The target is a DUF952 domain-containing protein from Streptacidiphilus.

Target sequence: MLFHLTPLDAWLEHPDRPYTTPSLALEGFIHCSADEDQALEVANARFRAARGPLMVLLVDEGVLDPPVRWEEAKDGGTYPHVYGPVNRAAVVGMLEVRRDAEGRWASLAVWS

Starting nanobody, numbered sequentially along its chain: QVQLVETGGGSVQAGDSLTLSCAASERLSYFDAIGWYRQVPGKEREPVAALDTSDGSTNYADSVEGRFTISRDNAKNTMYLRMSSLKPEDTAVYYCAAEYYTQLGSRLDYWGQGTQVTVSS

Structure prediction before any mutation:
Amino acid sequence: MLFHLTPLDAWLEHPDRPYTTPSLALEGFIHCSADEDQALEVANARFRAARGPLMVLLVDEGVLDPPVRWEEAKDGGTYPHVYGPVNRAAVVGMLEVRRDAEGRWASLAVWS
Amino acid sequence: QVQLVETGGGSVQAGDSLTLSCAASERLSYFDAIGWYRQVPGKEREPVAALDTSDGSTNYADSVEGRFTISRDNAKNTMYLRMSSLKPEDTAVYYCAAEYYTQLGSRLDYWGQGTQVTVSS
Repeated sequence: MLFHLTPLDAWLEHPDRPYTTPSLALEGFIHCSADEDQALEVANARFRAARGPLMVLLVDEGVLDPPVRWEEAKDGGTYPHVYGPVNRAAVVGMLEVRRDAEGRWASLAVWS
Repeated sequence: QVQLVETGGGSVQAGDSLTLSCAASERLSYFDAIGWYRQVPGKEREPVAALDTSDGSTNYADSVEGRFTISRDNAKNTMYLRMSSLKPEDTAVYYCAAEYYTQLGSRLDYWGQGTQVTVSS
């Protein structure tokens, strides 16, 4: 299971097309995380000031059309990278990222 | 591949106006900042104008403030530099540029090939 952070409105844009990100266009791949802890670290590092709902897409690697490569980042962590647009059928669930009282992204909650 | 292509350069007289265009191969909102630089032969490339894509705020070099305006048309993936009250010292090669920060904070810079602007007295 891969975890992908996205603003909700980015997920809802062009819902009849495969999902894409700026990183796919600019870096050649979509950033994902291996688990909840890695996703929350990224949320606080990159999305701390985000406005509106921040979501985690649960991506089933077995349904995913593009290849996945596990690559080491400068922080020493290993991150899954999706080398192509995400077919929406591969997204098997969504979680909402919740802030704590201090405004930090602290937990994932089921989104209906 | 990201491509930035400048157009609109040319030769004009002092006091004239000229508008440069830069077409991007990707949505401008994908970048964190977009802008214009210029270079006179034998000197370093210097910033002219910048636009933060998140809030639309702009920044200008002191030498062009009040005379130059950066703008964008997101539907066309195009940024502009409107140059008015041009002076001979504005003569340079003008480059459009875009800046992107990766998930972990590394910066990637993208450059056009440049367009010549020549201002005669």

All structures and binding effects described here were computed, and however plausible, none has been measured.

The first mutant combined Y101W in the nanobody's CDR3 with Y110I at the end of that loop, and its predicted affinity was lower than that of the starting design. W101 kept the backbone hydrogen bond that Y101 had made to target R46. Y110, however, had hydrogen-bonded to the backbone of target L26, and the shorter, nonpolar isoleucine made no lasting contact. This loss may explain the decline, although the two substitutions were not separated. The starting design remained the parent.

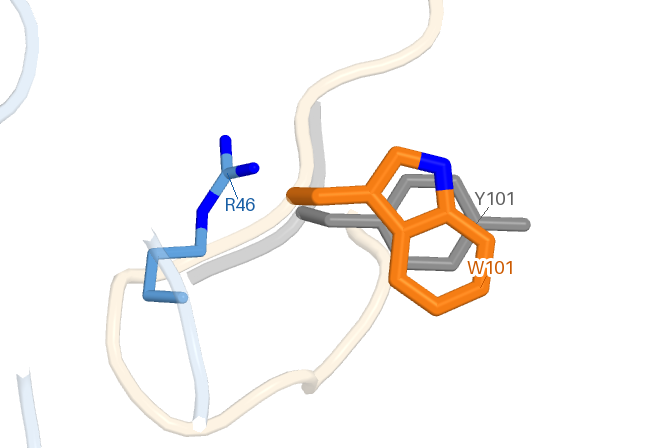
Y101W beside target R46, with the old side chain in gray, the new one in orange and the target in blue. Each close-up shows one of several predicted models, with close polar atoms joined by dashes; some don't hold up in repeat predictions, and the text doesn't count them.

The single CDR3 substitution T102N gave higher predicted affinity. Threonine had only rested against target E27. Asparagine kept that contact, added a hydrogen bond to E27, reached target H31 and formed a backbone hydrogen bond to target R46. Its amide extends farther than the threonine hydroxyl and is a good donor to a carboxylate, which probably suited this polar site. In CDR1, binder E26 also gained contact with target L26. This mutant became the parent.

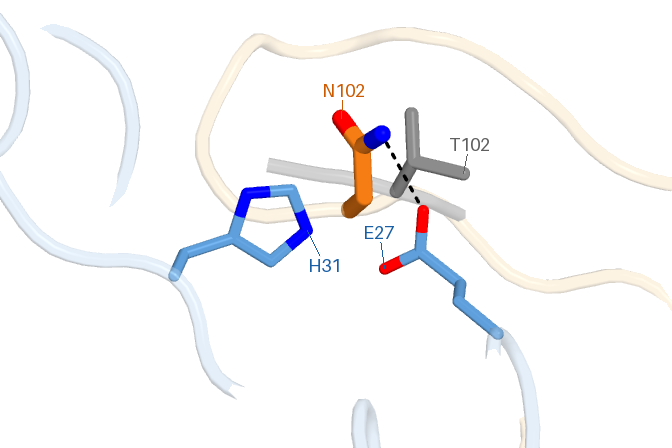
T102N with target E27 and H31.

With G105L and Y110F, predicted affinity was higher again. G105 had made no persistent contact, whereas leucine brushed A45 and R46 on a target helix. F110, lacking the hydroxyl, gave up the hydrogen bond to the backbone of target L26 and only grazed that residue, so the bond was evidently dispensable. Binder L108 meanwhile settled against target E27. Added nonpolar contact may have helped, but these light touches do not fully explain the gain. Both substitutions were carried forward.

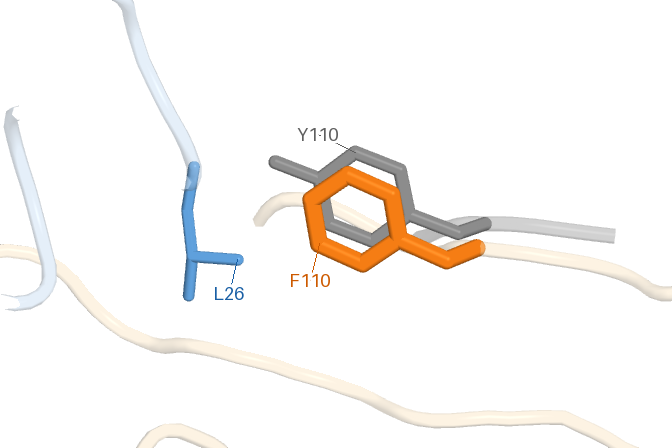
Y110F near target L26.

Next came Y101F with L108P, for which predicted affinity was far lower. In the parent, Y101 made its backbone hydrogen bond to target R46 and L108 lay against target E27. The mutant could not be placed reliably on the target, so its contacts offered no explanation. Proline restricts the backbone and might have disturbed this version of CDR3, but that is conjecture. The parent was retained.

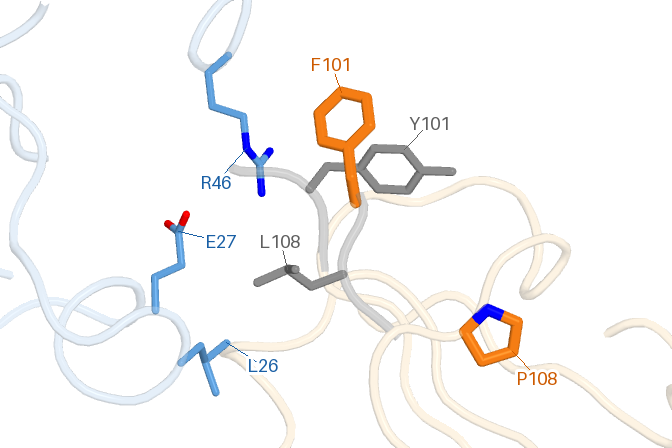
Y101F and L108P laid onto the parent's pose, with target L26, E27 and R46.

Two aspartates in CDR3, L104D and S106D, produced a mutant of higher predicted affinity. L104 had leaned on target Y79. D104 hydrogen-bonded to target H31 and H81 and fitted against both histidines as well as A73 and Y79, the last three lying in strands. Histidines can donate hydrogen bonds to a carboxylate, an opportunity that leucine could not use. D106 made firmer contact than serine with K74 in a target loop, a plausible match of charges, though no salt bridge appeared.

Nearby, binder Y101 gained packing against target R46, and binder L105 against target E41. Two salt bridges were lost, from binder R27 to target E13 and from binder D32 to target R46. The contacts suggest D104 as the larger contributor, without isolating it. Both aspartates passed into the new parent.

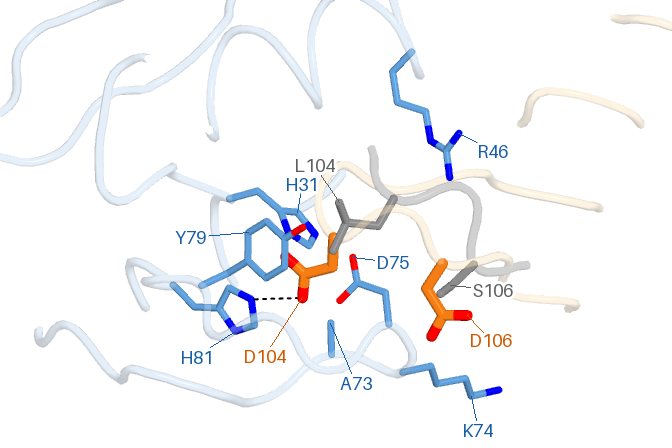
L104D and S106D among target H31, R46, A73, K74, D75, Y79 and H81.

Pairing F31W in CDR1 with Y101F left predicted affinity essentially unchanged. Tryptophan covered target L26 as phenylalanine had. F101 still lay against target R46 and made a backbone hydrogen bond to it, suggesting that the tyrosine hydroxyl mattered little. Binder D32 regained its salt bridge and binder Q103 bonded to the backbone of target L5, but the hydrogen bonds from binder Y100 to target E27 and from the N102 backbone to target R46 disappeared. Gains and losses apparently balanced, and neither substitution was kept.

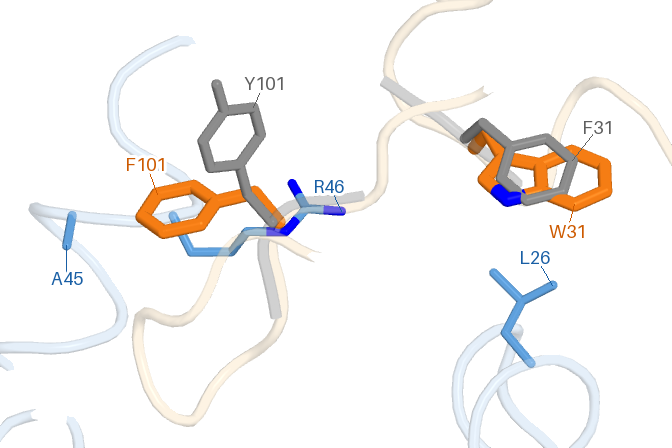
F31W and Y101F with target L26, A45 and R46.

Y101F and L108P were then made in the aspartate-bearing parent, where predicted affinity stayed about the same. F101 contacted target A45 as well as R46 and made the backbone hydrogen bond to R46, while proline retained only a slight touch on target E27. Hydrogen bonds elsewhere were exchanged much as in the preceding mutant. The parent was kept, but the contrast with the earlier test of this pair was instructive. The anchoring around D104 may have let the loop tolerate a change that it previously could not.

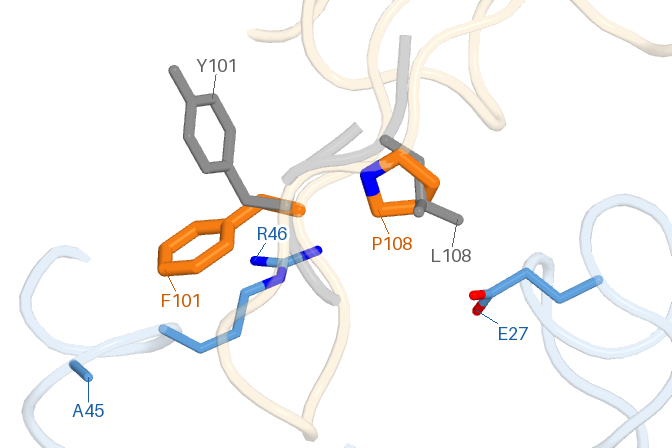
Y101F and L108P with target E27, A45 and R46.

Predicted affinity was lower for the CDR3 mutant carrying Y100R and D104E. Y100 had spread across S23, L26 and E27 on a target helix and hydrogen-bonded to E27. Arginine kept only the L26 contact and brought its positive charge close to target R46. E104 preserved the hydrogen bonds to both target histidines, though the longer side chain lost its packing against H81. Loss of the tyrosine, together with charge repulsion, seemed the likelier cause. The mutant was set aside.

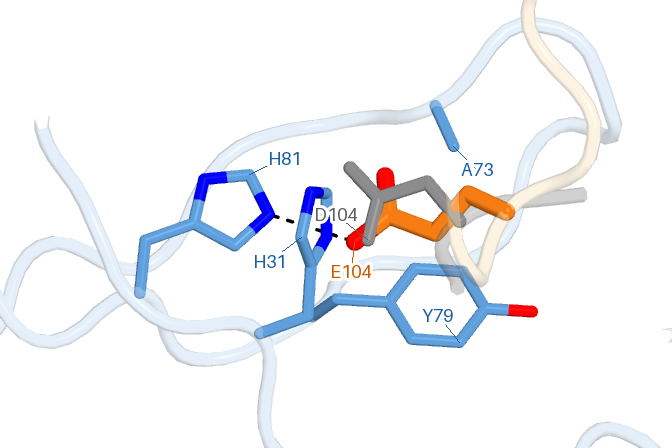
D104E with target H31, A73, Y79 and H81.

The combination of N102T and Q103Y had far lower predicted affinity than the parent. Threonine retained the backbone bond to target R46 but lost both the hydrogen bond to E27 and the contact with H31. Q103 had nestled among target H31, V42 and F47; tyrosine exchanged F47 for R46 and formed backbone hydrogen bonds to E27 and R46. Farther away, framework V2 and CDR1 residues E26 and Y30 of the binder all lost contact with target L26. The bulky ring may have compounded the loss of asparagine, and neither change was adopted.

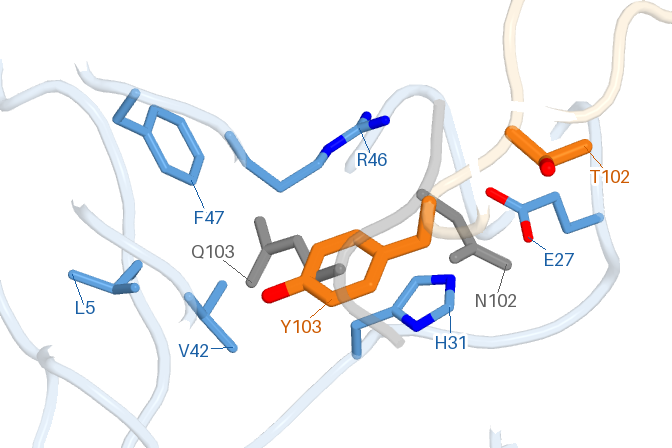
N102T and Q103Y with target L5, E27, H31, V42, R46 and F47.

Restoring two starting residues, through N102T and L105G, led to lower predicted affinity. T102 again lacked the hydrogen bond to target E27 and the contact with H31. L105 had covered E41, V42 and R46 along the target helix, whereas glycine, with no side chain, merely skimmed R46. Binder V2, E26 and Y30 again parted from target L26, hinting that position 102 influenced how the wider binding surface was seated. The parent stood.

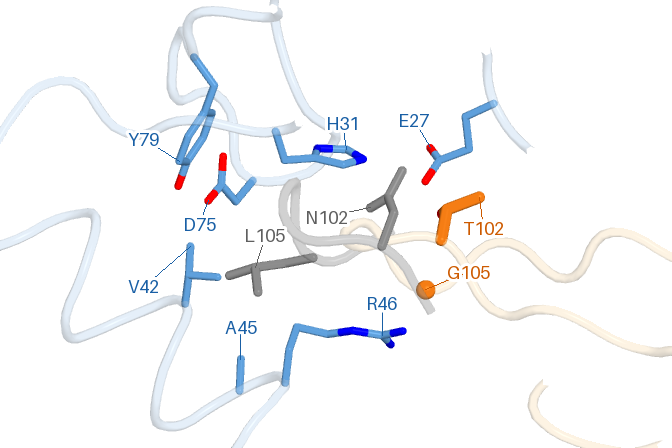
N102T and L105G with target E27, H31, V42, A45, R46, D75 and Y79.

For N102K with F110Y, predicted affinity was much lower. Lysine might seem a natural partner for target E27, yet it lay against that residue without a salt bridge or hydrogen bond and lost contact with target H31. Y110 only grazed target L26, as phenylalanine had, and did not recover its original hydrogen bond. The binder shifted on the target, and V2, E26 and Y30 came away from target L26. A long cation probably fitted poorly so close to target R46. The mutant was discarded.

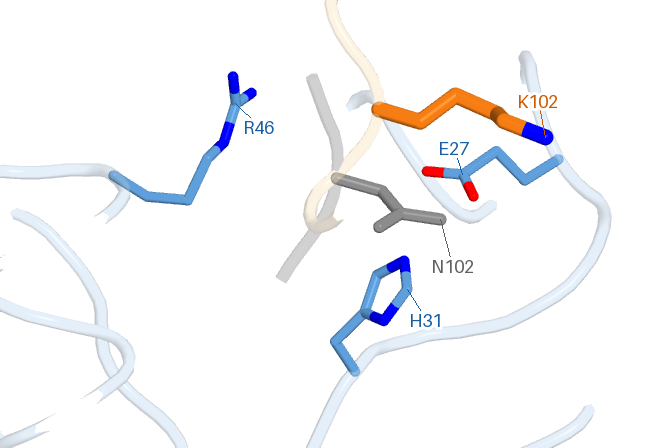
N102K with target E27, H31 and R46.

A mutant bearing F31G and N102R also showed far lower predicted affinity. It removed the CDR1 ring that had covered target L26 and replaced the amide that had bonded to target E27 with a large cation. No dependable binding arrangement emerged, so the effect could not be traced to particular contacts, and either change could have been responsible. The parent was unchanged.

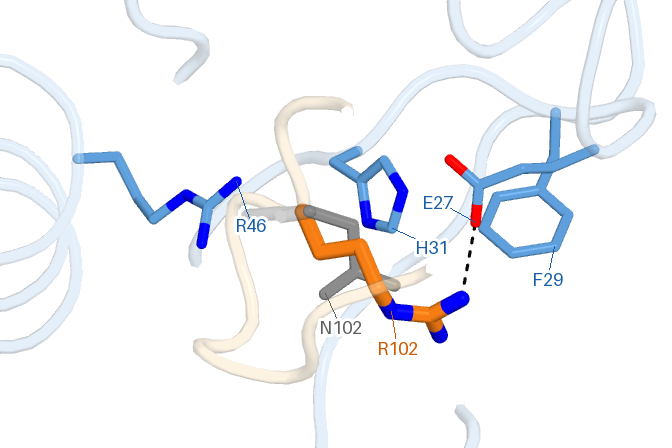
N102R with target E27, F29, H31 and R46.

Y30M in CDR1, together with N102K, gave much lower predicted affinity. Methionine maintained the tyrosine's contacts with target P22 and A25 but missed L26. K102 was left touching only target E27, without either of the asparagine's hydrogen bonds. Because lysine had already appeared in a mutant with a large predicted loss, this result said little about methionine alone. Neither was carried forward.

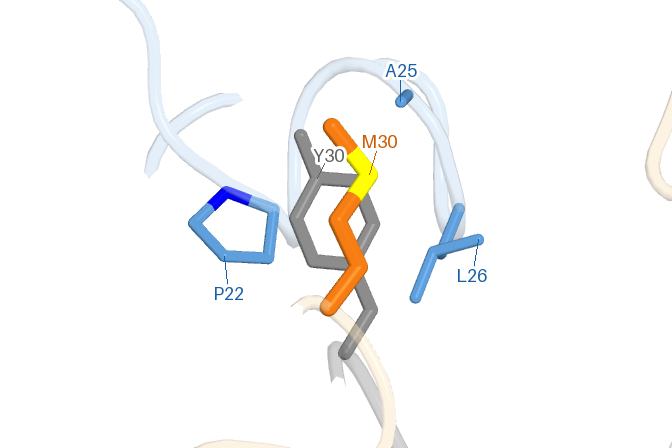
Y30M with target P22, A25 and L26.

When Y101E was joined with L105Y, predicted affinity was lower. Glutamate replaced the ring's packing against target R46 with a salt bridge and a backbone hydrogen bond. Y105 bonded to the backbone of target A45 and still touched R46, but gave up the leucine's contacts with E41 and V42. Binder Y100, N102 and Q103 lost contact with target S23, H31 and F47, respectively. Exposed polar bonds must compete with water, and these apparently did not repay the lost packing. The parent was retained.

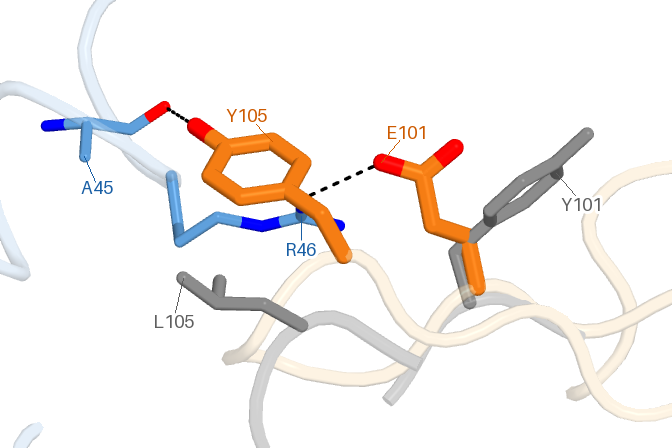
Y101E and L105Y with target A45 and R46, the parent laid onto the mutant's pose.

Y100R with D104N resulted in far lower predicted affinity. R100 again kept only target L26 and approached the like charge of R46. N104, although nearly the same shape as aspartate, lost both histidine hydrogen bonds and touched only target A73. This rejected mutant differed from the Y100R and D104E mutant at position 104 alone, and its larger decline suggested that the site favored a carboxylate over a neutral amide.

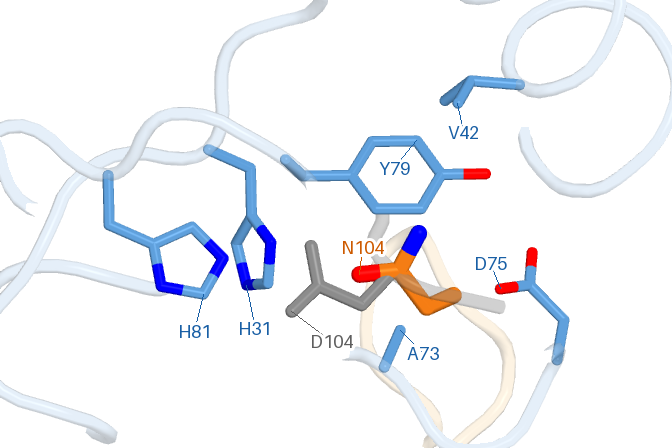
D104N with target H31, V42, A73, D75, Y79 and H81.

Predicted affinity was lower with D104N and L105R as well. Asparagine once more contacted only target A73. Arginine abandoned the leucine's place against target E41, V42 and R46, just brushing A45 and forming no salt bridge with E41. The salt bridges of binder R27 and D32 returned, as in several other rejected mutants, but evidently could not compensate for the weakened CDR3 contacts. The parent was kept.

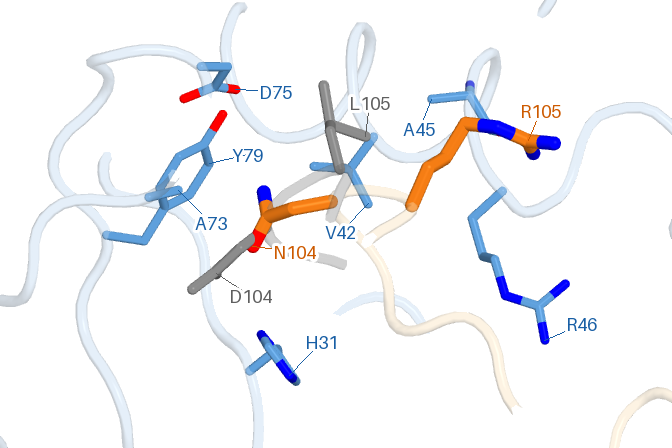
D104N and L105R with target H31, V42, A45, R46, A73, D75 and Y79.

The best design overall was thus the parent carrying T102N, L104D, G105L, S106D and Y110F. Its interface was modelled with confidence, and its predicted affinity was far higher than that of the starting nanobody.

Final sequence: QVQLVETGGGSVQAGDSLTLSCAASERLSYFDAIGWYRQVPGKEREPVAALDTSDGSTNYADSVEGRFTISRDNAKNTMYLRMSSLKPEDTAVYYCAAEYYNQDLDRLDFWGQGTQVTVSS

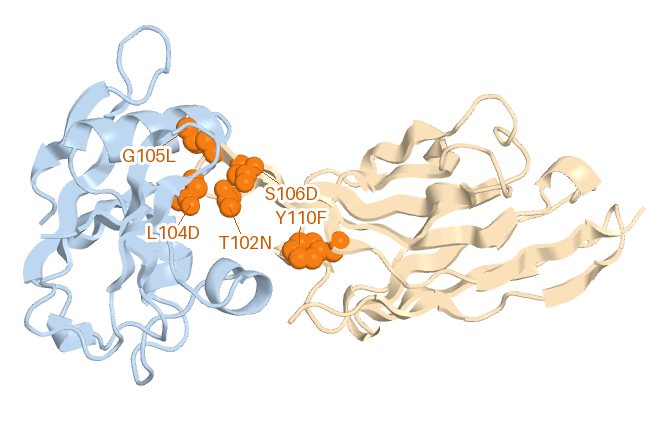
The final complex, with the target in pale blue, the binder in pale orange and the side chains that differ from the start as orange spheres.

The predictions favored a binder with short polar side chains at the heart of CDR3: asparagine at 102 to hydrogen-bond to target E27, and aspartate at 104 to engage target H31 and H81. Around these, the preferred design placed Q103 against target V42 and F47, L105 along the helix bearing E41, V42 and R46, and D106 beside target K74. Binder Y30, F31 and Y100 supplied aromatic cover for target L26, with Y100 also bonding to E27. Position 101 accepted tyrosine or phenylalanine against target R46, and position 31 tolerated tryptophan. Most of these preferences were inferred from paired substitutions, with N102 the most directly supported.

The predictions disfavored mutants with long cations at 100, 102 or 105, a neutral amide at 104, tyrosine at 103, or glycine in place of F31 or L105. Salt bridges to target E13 and R46 were not enough to offset such changes. The modelled target favored a binder that kept its hydrogen bonds to E27 and the two histidines, with close packing on either side.